Side chains along a strand: a minibinder for YiaG

A protein surface built from an exposed strand, acidic side chains and a tyrosine-bearing loop poses a mixed chemical problem. A partner has to replace the water around the strand's backbone, accommodate the charges and find some nonpolar surface to bury. That was the problem on YiaG, a DNA-binding transcriptional regulator from Rhodobacterales. All the structures and binding effects described here were computed, and none was measured.

The target sequence was: MQTHQEKYHYTECGLDTVYLLNGFEVTETPYGRGVSIHDVDGLHRAIGLQLSEQSAPLSGREFRFIRHELDLSQKALAVLIGVDEQSIARWEKDKTKIPAPAQRLVGAYYRDKVNDEETGLADALERLSALDAEMHRLMTLARSSEDQWIVCAA

The starting minibinder, 91 residues long, was: SPGRYKYSRELPLPFDGDEERAQEVYDVVADIIKRLIRELGVKVYKELYLEPSPSGDYEALPINLYSNSEEEIDEFMERLLEEFAKEPVLN

The two are predicted to dock like this:
């Protein structure tokens, strides 16, 4: 498709790397050039999915964007992925590098939540993070009637 | 979060001034938005950004508005511009 409209530098999401080719309208007003964007939730989903799939290191702002789209505080995300809250804060300020495992985990979690996939990753991560404070348990195993080893519930 | 809405309307609202002038502009705009939300009975999420330039002066008050109703946010924008035109502080 050919367009004659200037692209729009969309910084309102907190990123300085996003440009829109269309899907916005510009209106001149006495108080500046107004901009309207259609389907903001779809736009943010597309941005988030793109960031969640990139192999390049996320910037602090990009990591913060994903966290905000998940509606998680820095503390909640830290609990979810098993790091301390100050690590999240430092990553988002570009004070320290985001470890590749943390980036991959958050990206996978984001994709699972946004795409409504029944992968079980999001559910498993949420369950495991909730169990971090629980005491160690004995593991008891038995042979089932189907001739398999099973772990018995406590 | 803006990602929970279908529609946005964004307005830069340029002005020049020091911190005292910027606070005056902010207060007038915030009051207008609050009154219009109440008067129209609409669900509009607002973000107002008041940040100085590196020199310490202010150059604009960006206004970002979000809603899940296109008709409501369009009516809100029309009314907002009408109220701005009545305010000496903004003109």
């Amino acid at each position: 498709m050919q367009t004659h409209q200037e692209k729009y530098h969309y910084t309102e999401c907190g990123l300085d790397t996003v440009y829109l080719l269309n899907g916005f309208e510009v209106t001149e007003t006495p108080y500046g050039r107004g901009v309207s964007i259609h389907d903001v939730d779809g736009l943010h989903r597309a941005i988030g999915l793109q960031l969640s799939e990139q192999s390049a290191p996320l910037s602090g702002r990009e990591f913060r964007f994903i966290r905000h789209e998940l509606d998680l505080s820095q503390k909640a995300l830290a609990v979810l992925i098993g790091v301390d809250e100050q690590s999240i804060a430092r990553w988002e300020k570009d004070k320290t590098k985001i470890p590749a495992p943390a980036q991959r985990l958050v990206g996978a979690y984001y994709r699972d939540k946004v795409n409504d996939e029944e992968t079980g990753l999001a559910d498993a991560l949420e369950r495991l993070s909730a169990l971090d404070a629980e005491m160690h348990r004995l593991m008891t195993l038995a042979r089932s009637s189907e001739d398999q080893w099973i772990v018995c519930a406590a | 979060s803006p990602g929970r809405y279908k529609y946005s309307r964004e307005l830069p609202l340029p002005f020049d001034g020091d911190e005292e002038r910027a606070q005056e502009v902010y207060d007038v705009v915030a009051d207008i938005i609050k009154r219009l939300i109440r008067e129209l009975g609409v669900k509009v999420y607002k973000e107002l950004y008041l940040e100085p330039s590196p020199s310490g002066d202010y150059e604009a008050l960006p206004i970002n508005l979000y809603s899940n109703s296109e008709e409501e946010i369009d009516e809100f924008m029309e009314r907002l511009l009408e109220e701005f035109a009545k305010e000496p502080v903004l003109n």

In the starting model, the binder's first strand and the loop before it ran along target residues Val35 to Asp41, joined to them by backbone hydrogen bonds. At one end, binder Arg4 and Lys6 formed salt bridges with target aspartates. At the other, binder Leu11, Leu13, Pro14, Leu81, Phe84 and Asn91 gathered around target Tyr31. Each trial was made on the best design so far, the working design, and compared with it.

The first trial, Y49E, scored above the starting design. Binder Tyr49, in a loop, had only grazed target Glu12, and the glutamate that replaced it made no lasting contact with the target. The contacts did not explain the gain, but Glu49 was carried forward.

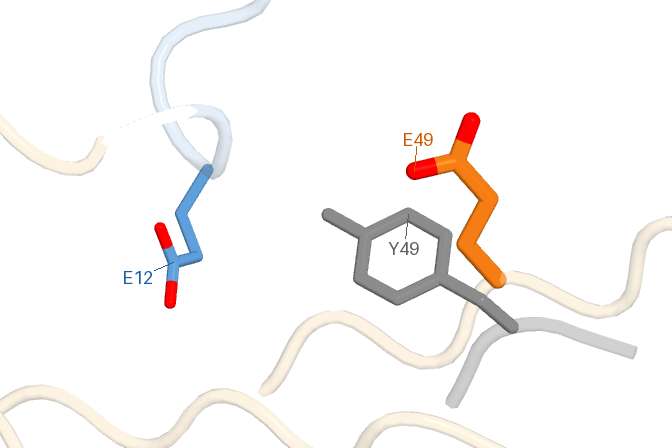
Y49E and target Glu12, with the old side chain in gray, the new one in orange and the target in blue, as in all the close-ups. The close-ups each come from a single predicted structure, whose polar contacts are dashed; the text goes by what most predictions agree on, which may be fewer bonds.

The second trial combined R9K with K46S and was predicted to strengthen binding. On the first strand, binder Arg9 had rested against target Ser36, and lysine kept that contact while adding a hydrogen bond to the serine. Position 46, on the second strand, stayed clear of the target with either residue. Elsewhere, binder Glu70 gained a hydrogen bond to target His38, while binder Ser8 lost one to the backbone of target Ile37, though their backbone pairing survived. Neither mutation could be credited alone, and both entered the working design.

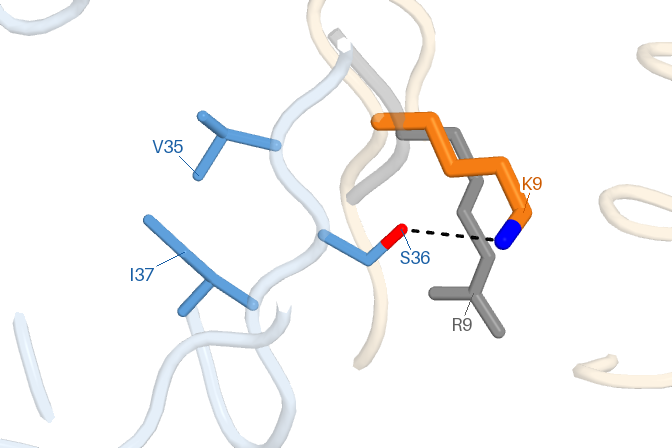
R9K beside target Val35, Ser36 and Ile37.

In the third trial, R4N with S8L came out behind in the prediction. Binder Arg4, in the opening loop, had formed a salt bridge with target Asp71, which the shorter, neutral asparagine hardly reached. Leucine at strand position 8 kept the backbone pairing with target Ile37 and added side-chain contact with target Tyr10, Glu12 and Ile37. Farther along, binder Leu11 shifted from target Thr29 to Gly32, and binder Pro12 came away from target Gly32 and Arg33. Either the lost charge or the added bulk could have been responsible, and both mutations were dropped.

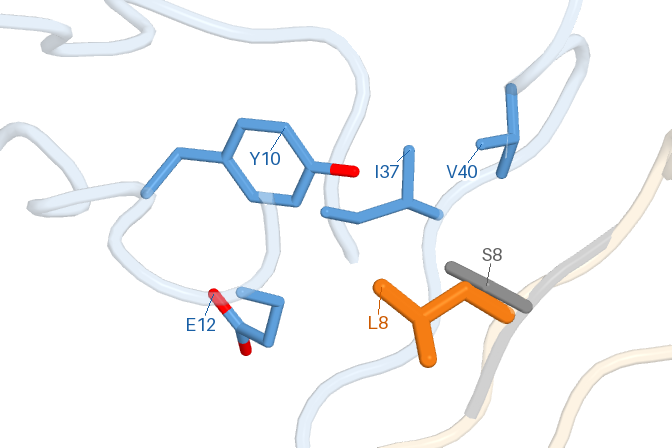
S8L among target Tyr10, Glu12, Ile37 and Val40.

The fourth trial, Y5E, scored far below the working design. Binder Tyr5, also in the opening loop, had hydrogen-bonded to target Asp41 through their backbones. With glutamate there, the binder could not be placed reliably on the target. Glutamate can make the same backbone bond, so the old contact did not explain the loss. An extra negative charge near an acidic patch may have been unwelcome, or the ring may have supported the binder's own shape. Tyr5 stayed.

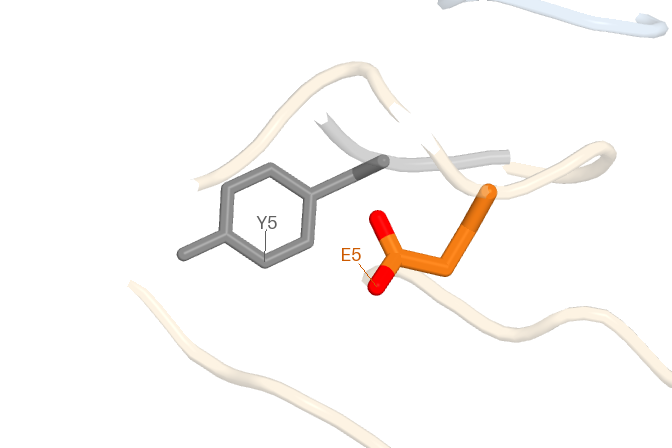
Y5E, with no target residue near enough to be drawn.

With G3K and F84I in the fifth trial, the modelled interaction got much weaker. Binder Gly3, in the opening loop, had brushed target Asp41, His44 and Glu69. Phe84, on the binder's second helix, had lain against target Tyr31 and hydrogen-bonded to it through its own backbone. The variant gave no trustworthy complex to inspect. Losing glycine's flexibility or losing the aromatic ring might each have done the damage, and neither mutation was kept.

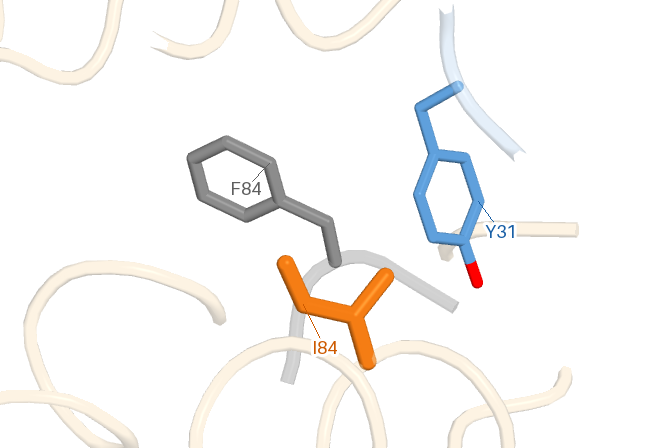
F84I next to target Tyr31.

The sixth trial, S8V, was expected to hurt considerably. Like serine, valine paired its backbone with target Ile37, and it added nonpolar contact with target Ile37 and Val40. Around it, binder Glu10 and Asn64 gained hydrogen bonds to target Tyr8 and Glu12, respectively, and Glu10 no longer sat so close to that like charge. However, binder Lys6 lost its salt bridge with target Asp41, and binder Leu11 left target Thr29. Since leucine had also accompanied a loss of the Thr29 contact, a larger nonpolar group here may have disturbed how the whole strand lay. Ser8 remained.

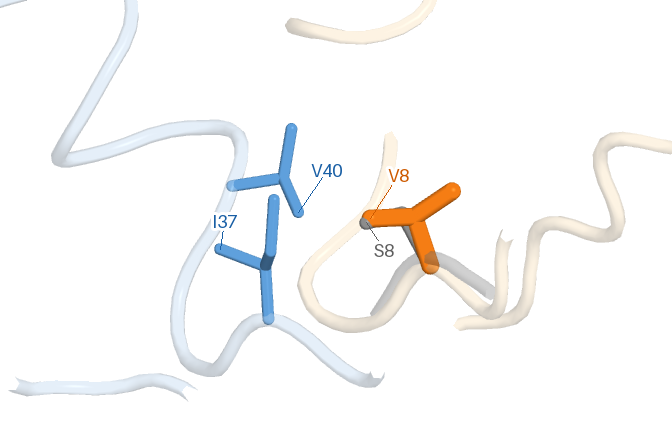
S8V with target Ile37 and Val40.

In the seventh trial, R4L was predicted to weaken binding sharply. Leucine could not reproduce binder Arg4's salt bridge with target Asp71, and no dependable binding arrangement emerged. This time the mutation at position 4 stood alone. Together with the asparagine variant, it suggested that a long, positive side chain suited this acidic corner. The arginine was retained.

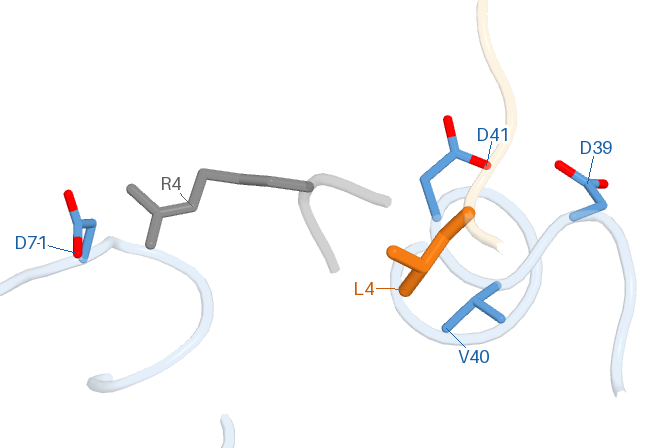
R4L, with the variant laid onto the earlier design's pose, near target Asp39, Val40, Asp41 and Asp71.

The eighth trial, R4H with K9I, came out far behind in the prediction. The binder shifted, and His4 made backbone bonds with target Asp39 and Val40, previously the partners of binder Lys6, along with a further hydrogen bond to Asp39. Lys6 moved to target Ile37 and Glu12, binder Tyr5 lost target Asp41, and binder Ile9 met target Gly32 instead of Ser36. The strand had apparently slipped by about two residues, although which mutation moved it was unclear. Both were discarded.

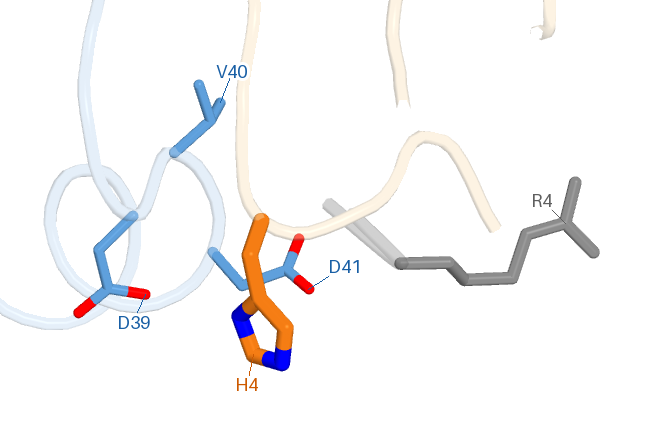
R4H, with the old binder laid onto the new pose, near target Asp39, Val40 and Asp41.

The ninth trial, S1T with K9R, scored below the working design. Binder Ser1 had lightly touched target His68 and Glu69, whereas threonine made no persistent contact. Arginine at position 9 both touched and hydrogen-bonded to target Ser36, just as lysine had, so that bond was not unique to lysine. The bond from binder Glu70 to target His38 disappeared. These small differences did not single out a cause, and Ser1 and Lys9 stayed.

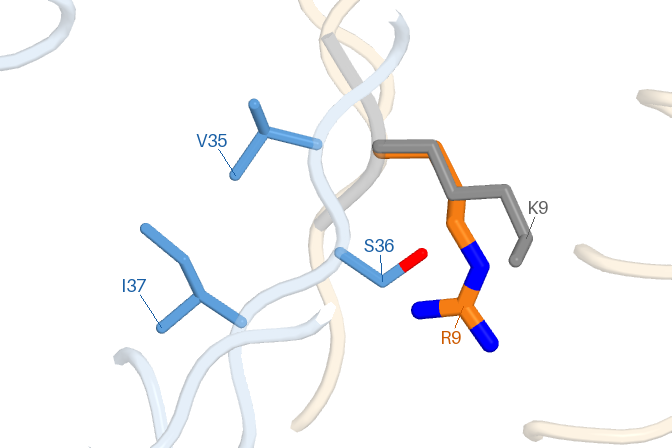
K9R alongside target Val35, Ser36 and Ile37.

In the tenth trial, E10R made the modelled interaction stronger. Binder Glu10, on the first strand, had paired its backbone with target Val35 while holding its negative charge close to target Glu12. Arginine preserved the pairing and still lay against Glu12. No salt bridge was seen, so relief of like-charge repulsion was the likeliest explanation. Arg10 joined the working design.

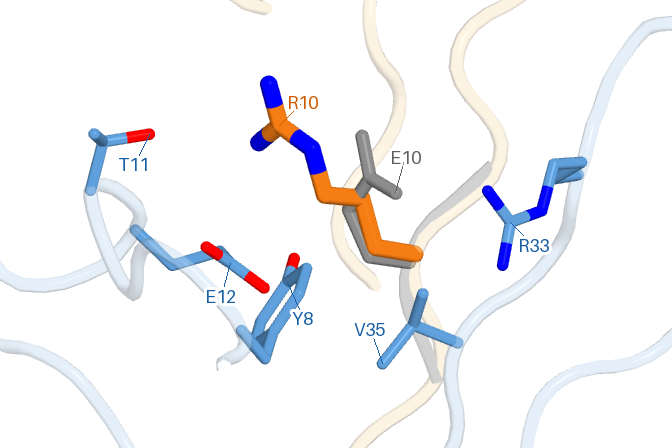
E10R among target Tyr8, Thr11, Glu12, Arg33 and Val35.

The eleventh trial, A85M, left predicted binding essentially unchanged. On the second helix, the backbone of binder Ala85 had hydrogen-bonded to target Tyr31. Methionine kept that bond and also leaned on the ring, but binder Leu81 lost its own contact with it. One nonpolar contact seemed simply to have replaced another, and Ala85 was kept.

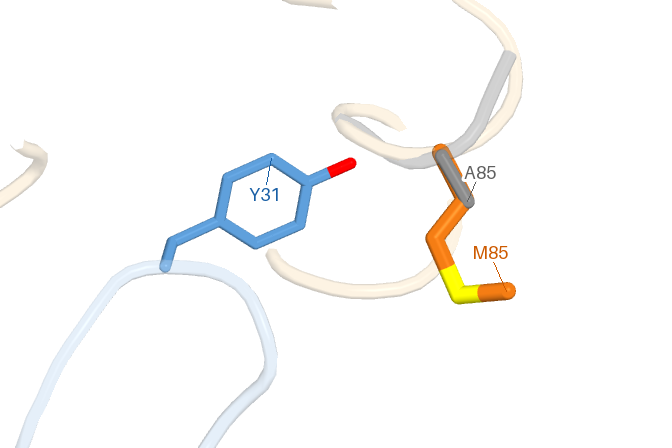
A85M beside target Tyr31.

The twelfth trial, Y26F, scored about level with the working design. Position 26, on the binder's first helix, had no regular contact with the target before or after the hydroxyl was removed. The mutation was not adopted.

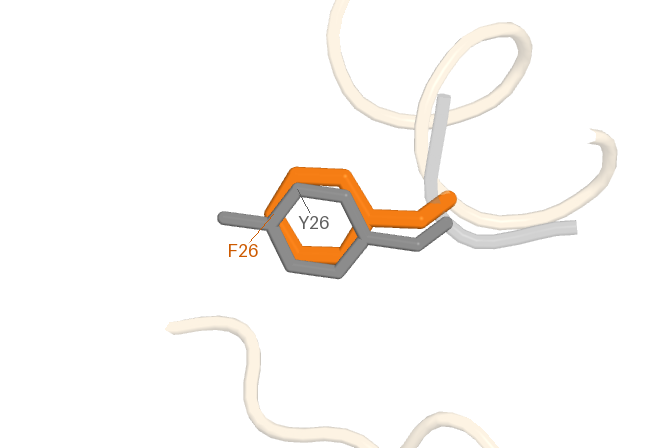
Y26F, with no target residue close enough to be shown.

In the thirteenth trial, E70D was expected neither to help nor to hurt. Binder Glu70, on the second helix, had hydrogen-bonded to target His38, and the shorter aspartate only skimmed it. Meanwhile, binder Arg4 regained its salt bridge with target Asp71, which evidently came and went between models. Glu70 stayed in place.

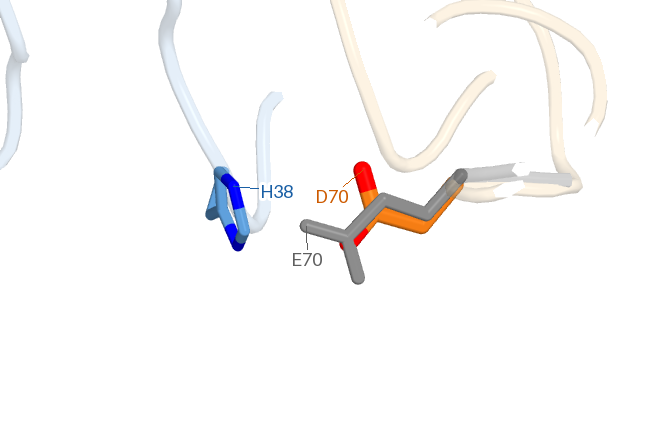
E70D and target His38.

The fourteenth trial, Y7L with R10I, scored far below the working design. Both positions lay on the first strand, where binder Tyr7 had rested on target His38, and binder Arg10 had touched target Glu12 and paired with Val35. The prediction found no convincing placement for the variant. Removing a ring from beside the histidine and putting a nonpolar group beside the glutamate were both plausible costs, but they could not be separated. Neither mutation was carried forward.

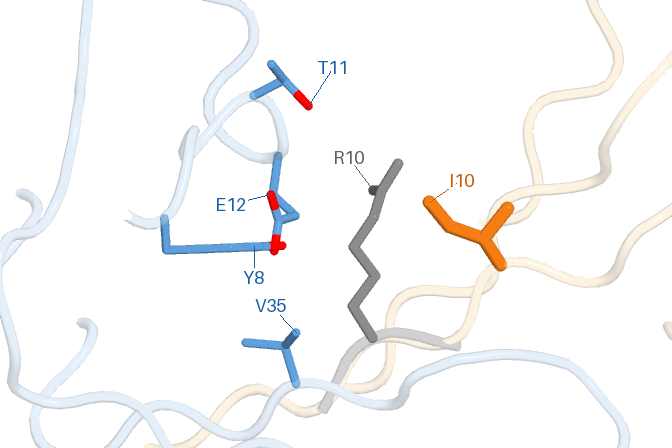
R10I, with the variant laid onto the earlier design's pose, near target Tyr8, Thr11, Glu12 and Val35.

The fifteenth trial, E70T, made no appreciable difference to the modelled interaction. Threonine, like aspartate, gave up binder Glu70's hydrogen bond and made only glancing contact with target His38. Since both replacements were tolerated, that bond probably contributed little, and it was an unlikely explanation for the second and ninth trials. The working design kept Glu70.

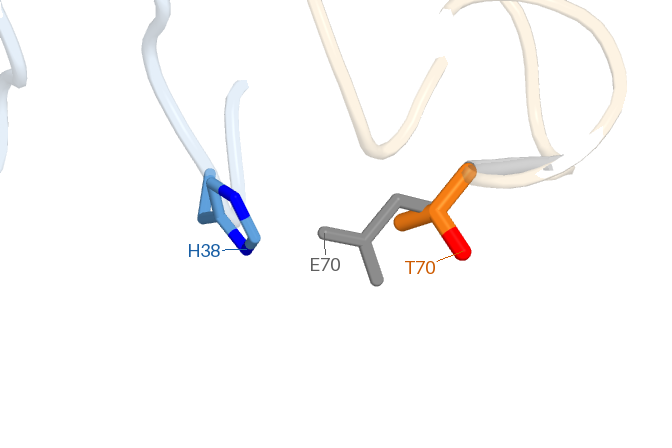
E70T next to target His38.

The best design overall was therefore the one from the tenth trial, carrying R9K, E10R, K46S and Y49E. It scored far above the starting design, and its interface was predicted with confidence.

Its sequence was: SPGRYKYSKRLPLPFDGDEERAQEVYDVVADIIKRLIRELGVKVYSELELEPSPSGDYEALPINLYSNSEEEIDEFMERLLEEFAKEPVLN

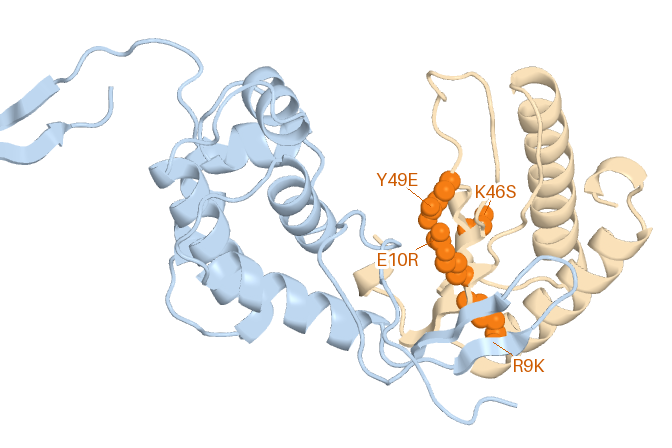
The whole final complex, with the target in pale blue, the binder in pale orange and the side chains that differ from the start as orange spheres.

Taken together, the predictions favored a binder whose residues 5 to 10 stayed in register with target Val35 to Asp41. They favored positive side chains toward the target's acids: Arg10 beside Glu12, Lys6 beside Asp41, and arginine at position 4, even though its salt bridge to Asp71 was intermittent. Between these, they favored tyrosine at binder position 5 and a small serine at 8. Binder Tyr7 against target His38 and Lys9 against target Ser36 belonged to the best arrangement too, but were only ever changed alongside other residues.

Around target Tyr31, the best model retained the largely nonpolar cluster of binder Leu11, Leu13, Pro14, Leu81 and Phe84, and enlarging Ala85 brought no predicted gain. Binder positions 26 and 70 tolerated the changes tried, while the predicted benefit of Glu49 remained unexplained. What the predictions argued against was an acid at binder position 5 or 10, the loss of arginine at 4, and a larger nonpolar side chain at 8, even one that touched more of the target.